# Tuning a minibinder's side chains against a peptidase M15A domain protein

The target was a peptidase M15A C-terminal domain-containing protein.

Target sequence: MAVLPLRHFSPLEFRCKCGCGAGMEKMDADLLQMLDEARDLAGIPFPLSSAYRCPKHNKAVGGVPTSAHTRGYAVDIRCVDSHSRFVMLQALLEAGFRRIELAPTWIHVDNDPDKPRDVAFYQHGGKY

Starting minibinder: MDKERFKKLIRMFENVGKEFIKVLEKMKKNRSKESLKKSLKKLEELAVQMEVVINNMEKVIEKQ

Predicted structure:
Amino acid sequence: MAVLPLRHFSPLEFRCKCGCGAGMEKMDADLLQMLDEARDLAGIPFPLSSAYRCPKHNKAVGGVPTSAHTRGYAVDIRCVDSHSRFVMLQALLEAGFRRIELAPTWIHVDNDPDKPRDVAFYQHGGKY
Amino acid sequence: MDKERFKKLIRMFENVGKEFIKVLEKMKKNRSKESLKKSLKKLEELAVQMEVVINNMEKVIEKQ
Repeated sequence: MAVLPLRHFSPLEFRCKCGCGAGMEKMDADLLQMLDEARDLAGIPFPLSSAYRCPKHNKAVGGVPTSAHTRGYAVDIRCVDSHSRFVMLQALLEAGFRRIELAPTWIHVDNDPDKPRDVAFYQHGGKY
Repeated sequence: MDKERFKKLIRMFENVGKEFIKVLEKMKKNRSKESLKKSLKKLEELAVQMEVVINNMEKVIEKQ
């Protein structure tokens, strides 16, 4: 079972893209554990296109006020080809993620306790 | 209080702490500039992860 410290990610990968300095320290420990386990199971890189988003940045990128990213429960993983998508999806589900959104160039996962589980979405115009 | 989650967080704390000790032992044995810089970067990364654990413990405590 994967636990902290993370084997496959550094703290900088979780920083809010706005440059405010907030990042990994805002993240849920179970999310980090599952993400690291999924990366281990998949055996391929998980480049994060988004992780923690502070409330101001979340609003700036069109995120909803209740976004899992603002509470440290979500990451978006860059994914552009069909093979990598299959491998990542399988690993993410096996590691325990039960909320997944598929987009053309990323996979969103979260373990937000305030949202319905066992759901898979196609990318929408709004942000989680 | 979620006792199982708090117990898991304690195990995470212990694991991060063991890694701190391992890095410190390496620094005692190899004092080259390159090795020390690599070790300091590792310590900084572990410190952020300790902060994750503490922040998550704080959330569990606040719910009791």

All structures and changes in binding described here were computed, and none was checked by experiment.

## Trial 1

With K8Y, V48Y and N55H, the binder was predicted to engage the target far less well than the starting design, which remained the incumbent, or best so far. Binder K8 had formed a salt bridge with target D30 and a hydrogen bond with Q33. V48 had rested on target P11 and M24, and N55 had hydrogen-bonded to the target's E25 backbone. Three bulky rings may have crowded these sites, but the variant could not be placed reliably.

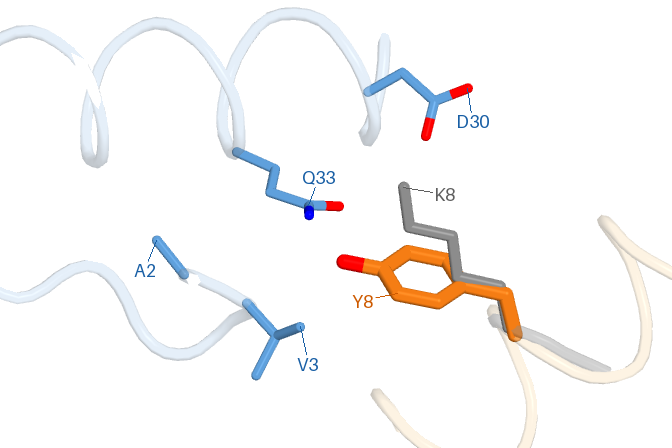
K8Y is laid onto the earlier pose near target V3, D30 and Q33, with the old side chain gray, the new one orange and target residues blue. Only one of the repeated predictions is pictured each time, with dashes for its possible hydrogen bonds; a bond that most other predictions lack is treated as absent in the text.

## Trial 2

K8H, M12E and E45D were evaluated together, and the predicted effect on binding was unfavorable. Binder H8 kept the hydrogen bond to target Q33 but lost the D30 salt bridge. M12 had lain against target L4, A29 and Q33, whereas E12 lost A29 and hydrogen-bonded to Q33 and the L4 backbone. D45 still met target P11. Removing a positive charge and adding a negative one near target D30 may have outweighed the new bonds.

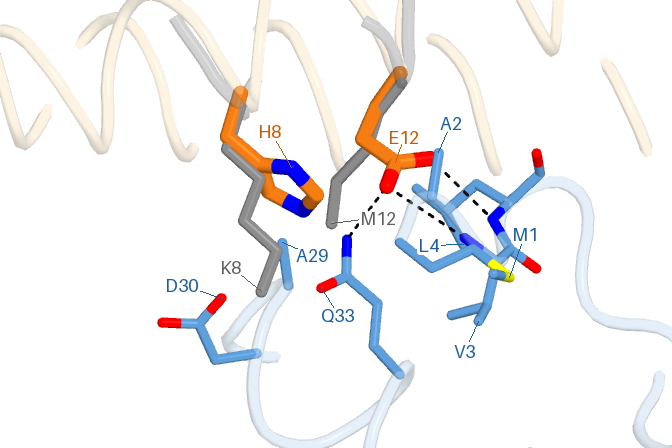
M12E and K8H appear with target V3, L4, A29, D30 and Q33.

## Trial 3

For M12F, predicted binding showed no clear shift, and the incumbent stayed. On the binder's first helix, phenylalanine covered the same target residues as methionine: L4, A29 and Q33. This partly nonpolar patch apparently had room for a ring without rewarding it.

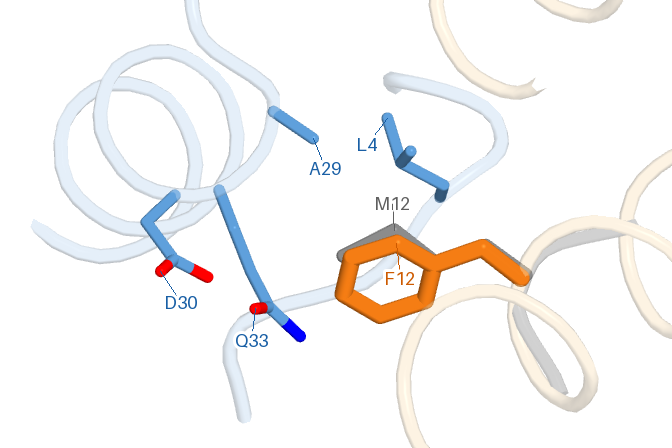
M12F is shown beside target L4, A29, D30 and Q33.

## Trial 4

When the binder took on M12K, Q49I and N56A, its predicted engagement was severely impaired. Binder Q49 had hydrogen-bonded to the backbone of target L6, and N56 to that of target M27 and A29. Isoleucine and alanine side chains cannot make such bonds, while lysine put a charge where M12 had supplied nonpolar contact. No dependable bound structure emerged, and any of the three could have contributed.

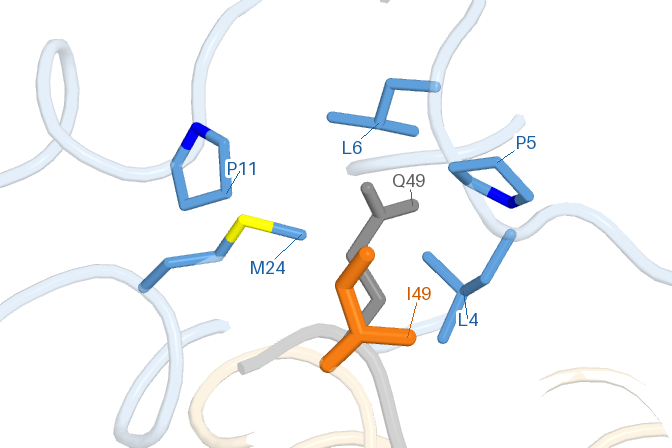
Q49I is shown with target P5, L6, P11 and M24.

## Trial 5

K8R and V52I were assessed as a pair, and the binding prediction was strongly unfavorable. Binder R8 retained the salt bridge to target D30 but lost the Q33 hydrogen bond. I52 kept target M24, E25 and L32 but lost A29, while binder Q49 gained contact with target P11. Both substitutions were chemically conservative, suggesting that shape mattered at one or both sites, although these modest contact changes did not fully explain so large a drop.

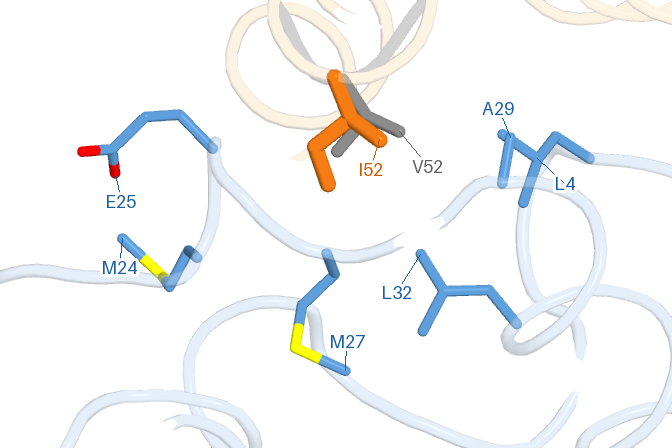
V52I appears among target M24, E25, A29 and L32.

## Trial 6

E45D moved predicted binding upward, and the variant became the incumbent. The shorter acid, on the binder's second helix, lay against target P11 just as glutamate had, and binder M12 lost its contact with target Q33. These contacts did not explain the gain. The result did suggest that the setback in trial 2 came from K8H, M12E or both.

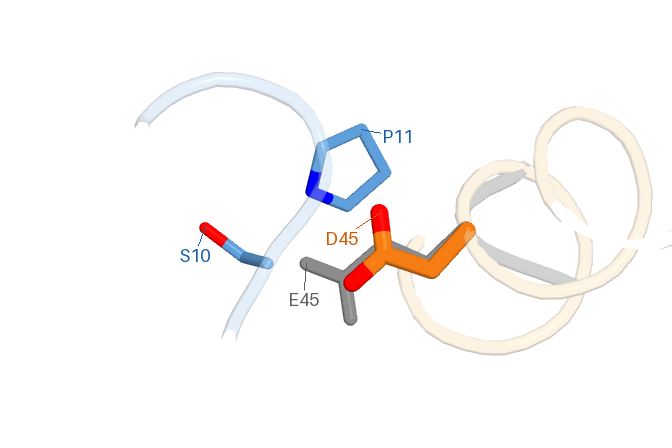
E45D is shown next to target S10 and P11.

## Trial 7

With V16S, the binder's engagement was expected to weaken. Valine on the first helix had nestled against target L4 and P5, but serine only grazed them. Binder M12 regained target Q33, yet a small polar side chain seemed a poor replacement for valine against two nonpolar neighbors.

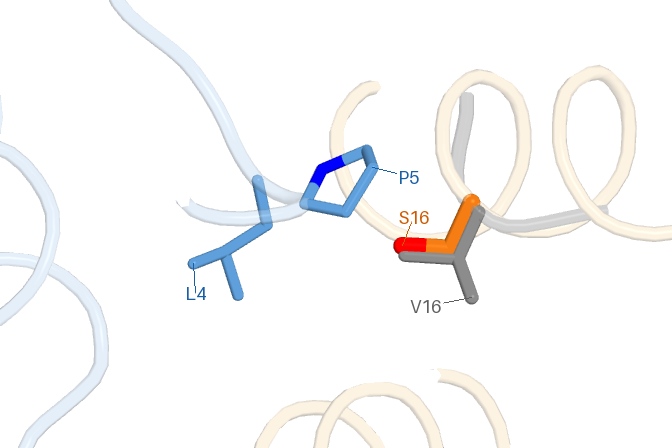
V16S is shown beside target L4 and P5.

## Trial 8

R11T was evaluated for its effect on binding, and the computed call was neutral, so it was not kept. Neither arginine nor threonine at this first-helix position made lasting contact with the target, which probably explained why losing the charge mattered little.

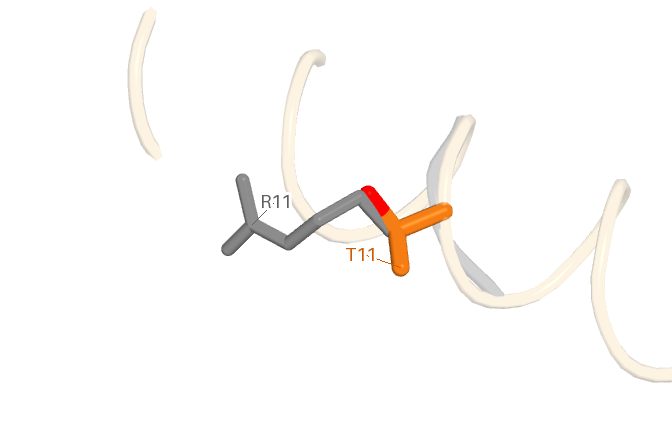
R11T appears with no target residue close enough to be drawn.

## Trial 9

For E51R, V52N and N56W, the predicted direction of binding was steeply downward. Binder E51 had leaned on target E25, and V52 had sat among target L4, M24, E25, A29 and L32. Asparagine brought a polar amide to that mostly hydrophobic site, while tryptophan was unlikely to reproduce the backbone hydrogen bonds made by binder N56. These remained inferences, since the variant's placement was uncertain.

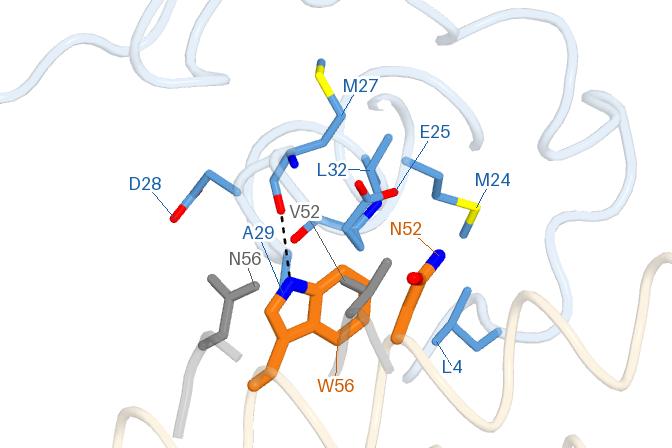
N56W and V52N appear with target M24, E25, M27, D28, A29 and L32.

## Trial 10

Given F13Y, V53P and N56Q, the binder was predicted to engage far more weakly, with no reliable bound arrangement. Binder F13 had made no lasting target contact, and V53 had only brushed target L4. Proline, however, lacks the backbone hydrogen that a helix needs and may have distorted the second helix. Glutamine's extra carbon may also have displaced the amide that had bonded to target M27 and A29.

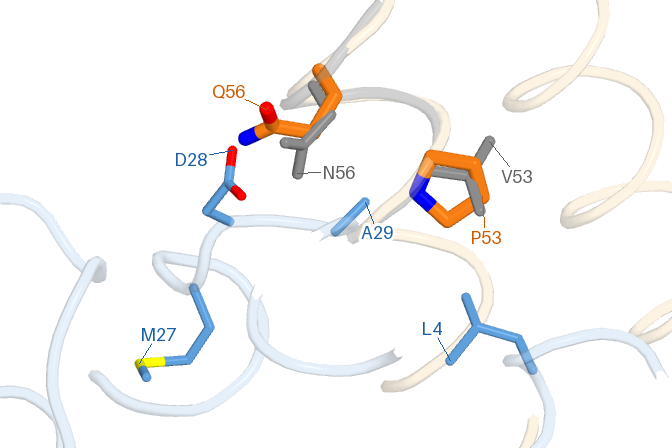
N56Q and V53P are shown with target L4, M27, D28 and A29.

## Trial 11

R5Q, L9Q and V53T were tested together, and the predicted effect on binding was highly unfavorable. Binder R5 had formed salt bridges with target D28 and D30, whereas neutral Q5 scarcely reached D30. Positions 9 and 53 kept their faint contacts with target A29 and L4, respectively. Lost charge pairing was a plausible cause, though making two hydrophobic residues polar could also have unsettled the binder.

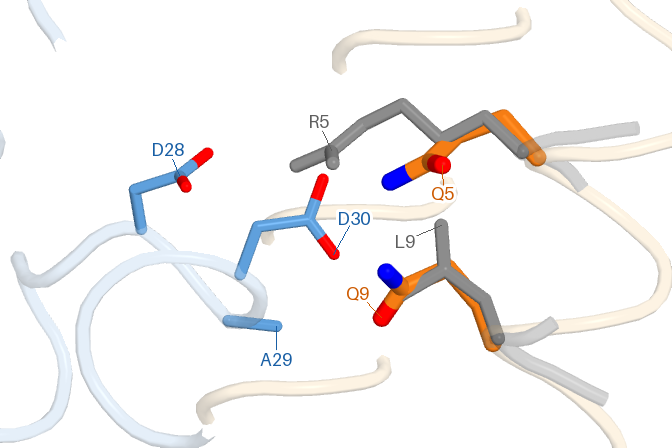
R5Q and L9Q appear near target D28, A29 and D30.

## Trial 12

R11T, M12F and K42R shifted predicted binding upward, and all three entered the incumbent. Binder K42 had lacked a stable partner, but R42 hydrogen-bonded to the backbone of target L6. F12 kept methionine's contacts with target V3, L4 and A29, and T11 skimmed target V3. Binder N15 gained a hydrogen bond to the target's V3 backbone, while binder K8, V16 and L46 lost contacts with target Q33, L4 and P5, respectively.

R11T and M12F had each been neutral alone, so arginine's longer reach offered one explanation. K42R was never isolated, however, and the gain could have required the combination.

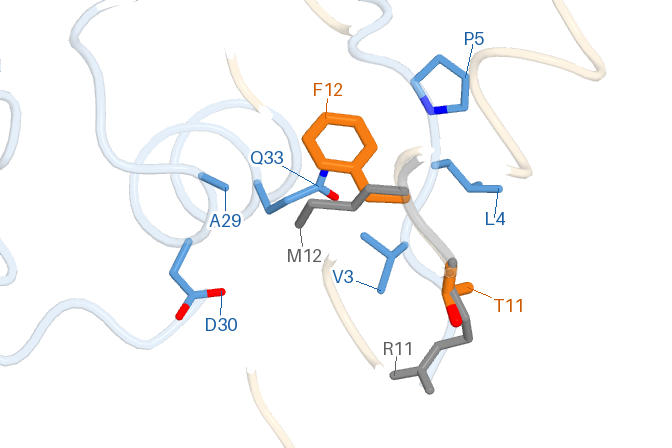
M12F and R11T are shown with target V3, L4, P5 and A29.

## Trial 13

When the new incumbent took on V16S, predicted engagement was impaired. Serine gave up most of valine's contact with target P5, even as binder L46 and Q49 picked up contacts there. The same result in two backgrounds supported the inference that this proline favored a nonpolar partner at binder position 16.

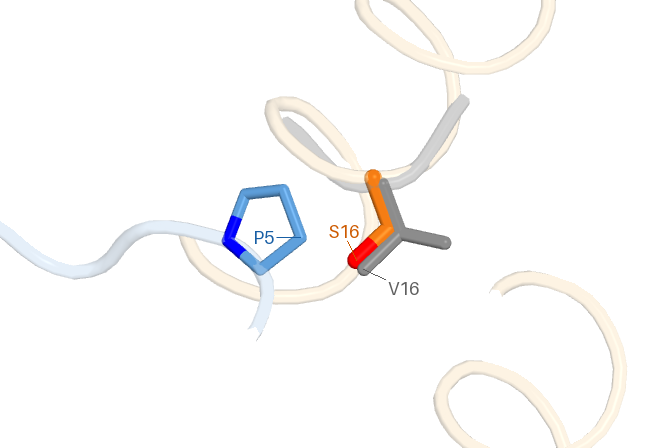
V16S appears beside target P5.

## Trial 14

Q49F and N56Q were evaluated jointly, and the computed call on binding was sharply unfavorable. No trustworthy complex was obtained. Phenylalanine could not supply the hydrogen bond from binder Q49 to the target's L6 backbone, and glutamine may have been too long to replace binder N56 against target M27 and A29. Every variant that replaced N56 fared very poorly, though each carried other substitutions too.

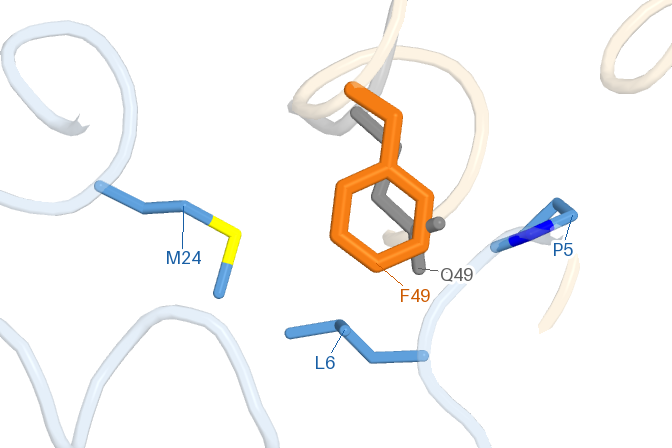
Q49F is shown near target P5, L6 and M24.

## Trial 15

For F20Y, predicted binding stayed about level, and the incumbent was retained. Neither ring at this first-helix position held a steady contact with the target, so the added hydroxyl apparently had little to offer the interface.

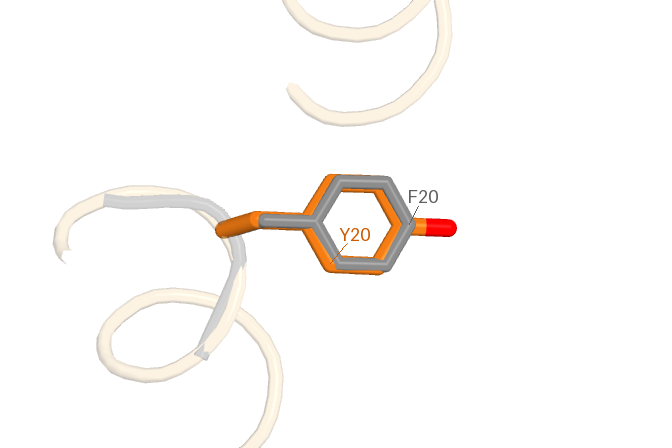
F20Y is shown with no target residue near enough to be drawn.

## Trial 16

With K22S and Q49M, the binder's engagement was predicted to be enhanced, and both were carried forward. Binder position 22 had no persistent target contact before or after. M49 gave up glutamine's hydrogen bond to the target's L6 backbone but lay against both P5 and L6, and binder L46 regained target P5.

Flexible, nonpolar methionine may have fitted this loop well, although K22S could have contributed indirectly. The hydrogen bond was evidently dispensable here, so its loss alone was unlikely to explain trials 4 and 14.

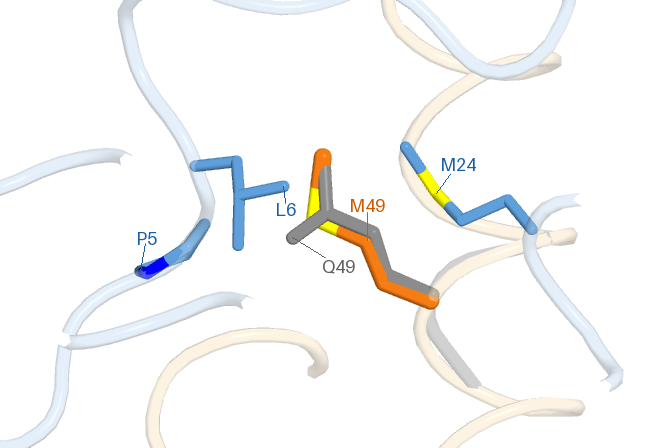
Q49M appears with target P5, L6 and M24.

## The final design and what the target favored

The best design came from trial 16 and carried R11T, M12F, K22S, K42R, E45D and Q49M. It was predicted to bind far better than the starting design, with a confidently modelled interface.

Final sequence: MDKERFKKLITFFENVGKEFISVLEKMKKNRSKESLKKSLKRLEDLAVMMEVVINNMEKVIEKQ

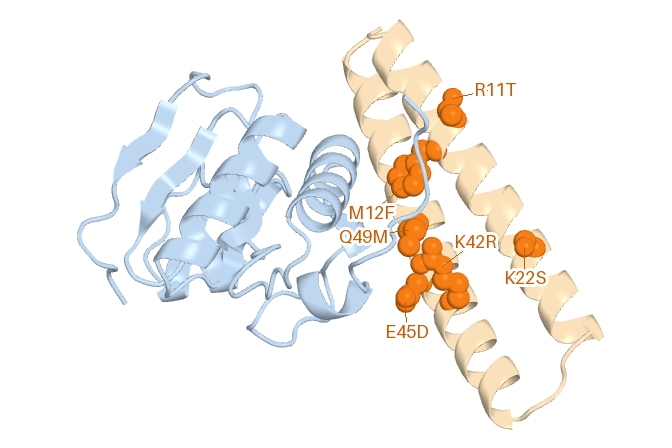
The final complex shows the target in pale blue and the binder in pale orange, with side chains that differ from the start as orange spheres.

The predictions favored positive charge facing the target's acids, with binder R5 pairing with target D28 and D30, and binder K8 with D30. They also favored nonpolar cover for the target's V3 to L6 loop: methionine or phenylalanine at binder position 12, valine at 16, leucine at 46 and methionine at 49. Binder V48 covered target P11 and M24, and V52 fitted among target M24, E25, A29 and L32. Aspartate was preferred to glutamate at binder position 45, for reasons the contacts left open.

Exposed target backbone was met by polar side chains, with binder N15, R42 and N55 bonding to target V3, L6 and E25, respectively, and binder N56 to target M27 and A29.

The clearest substitution to avoid was serine at binder position 16. On the weaker evidence of combined substitutions, the predictions also discouraged removing the charges at 5 and 8, placing a charge at 12, making V52 larger or polar, replacing N56, or putting proline into the second helix.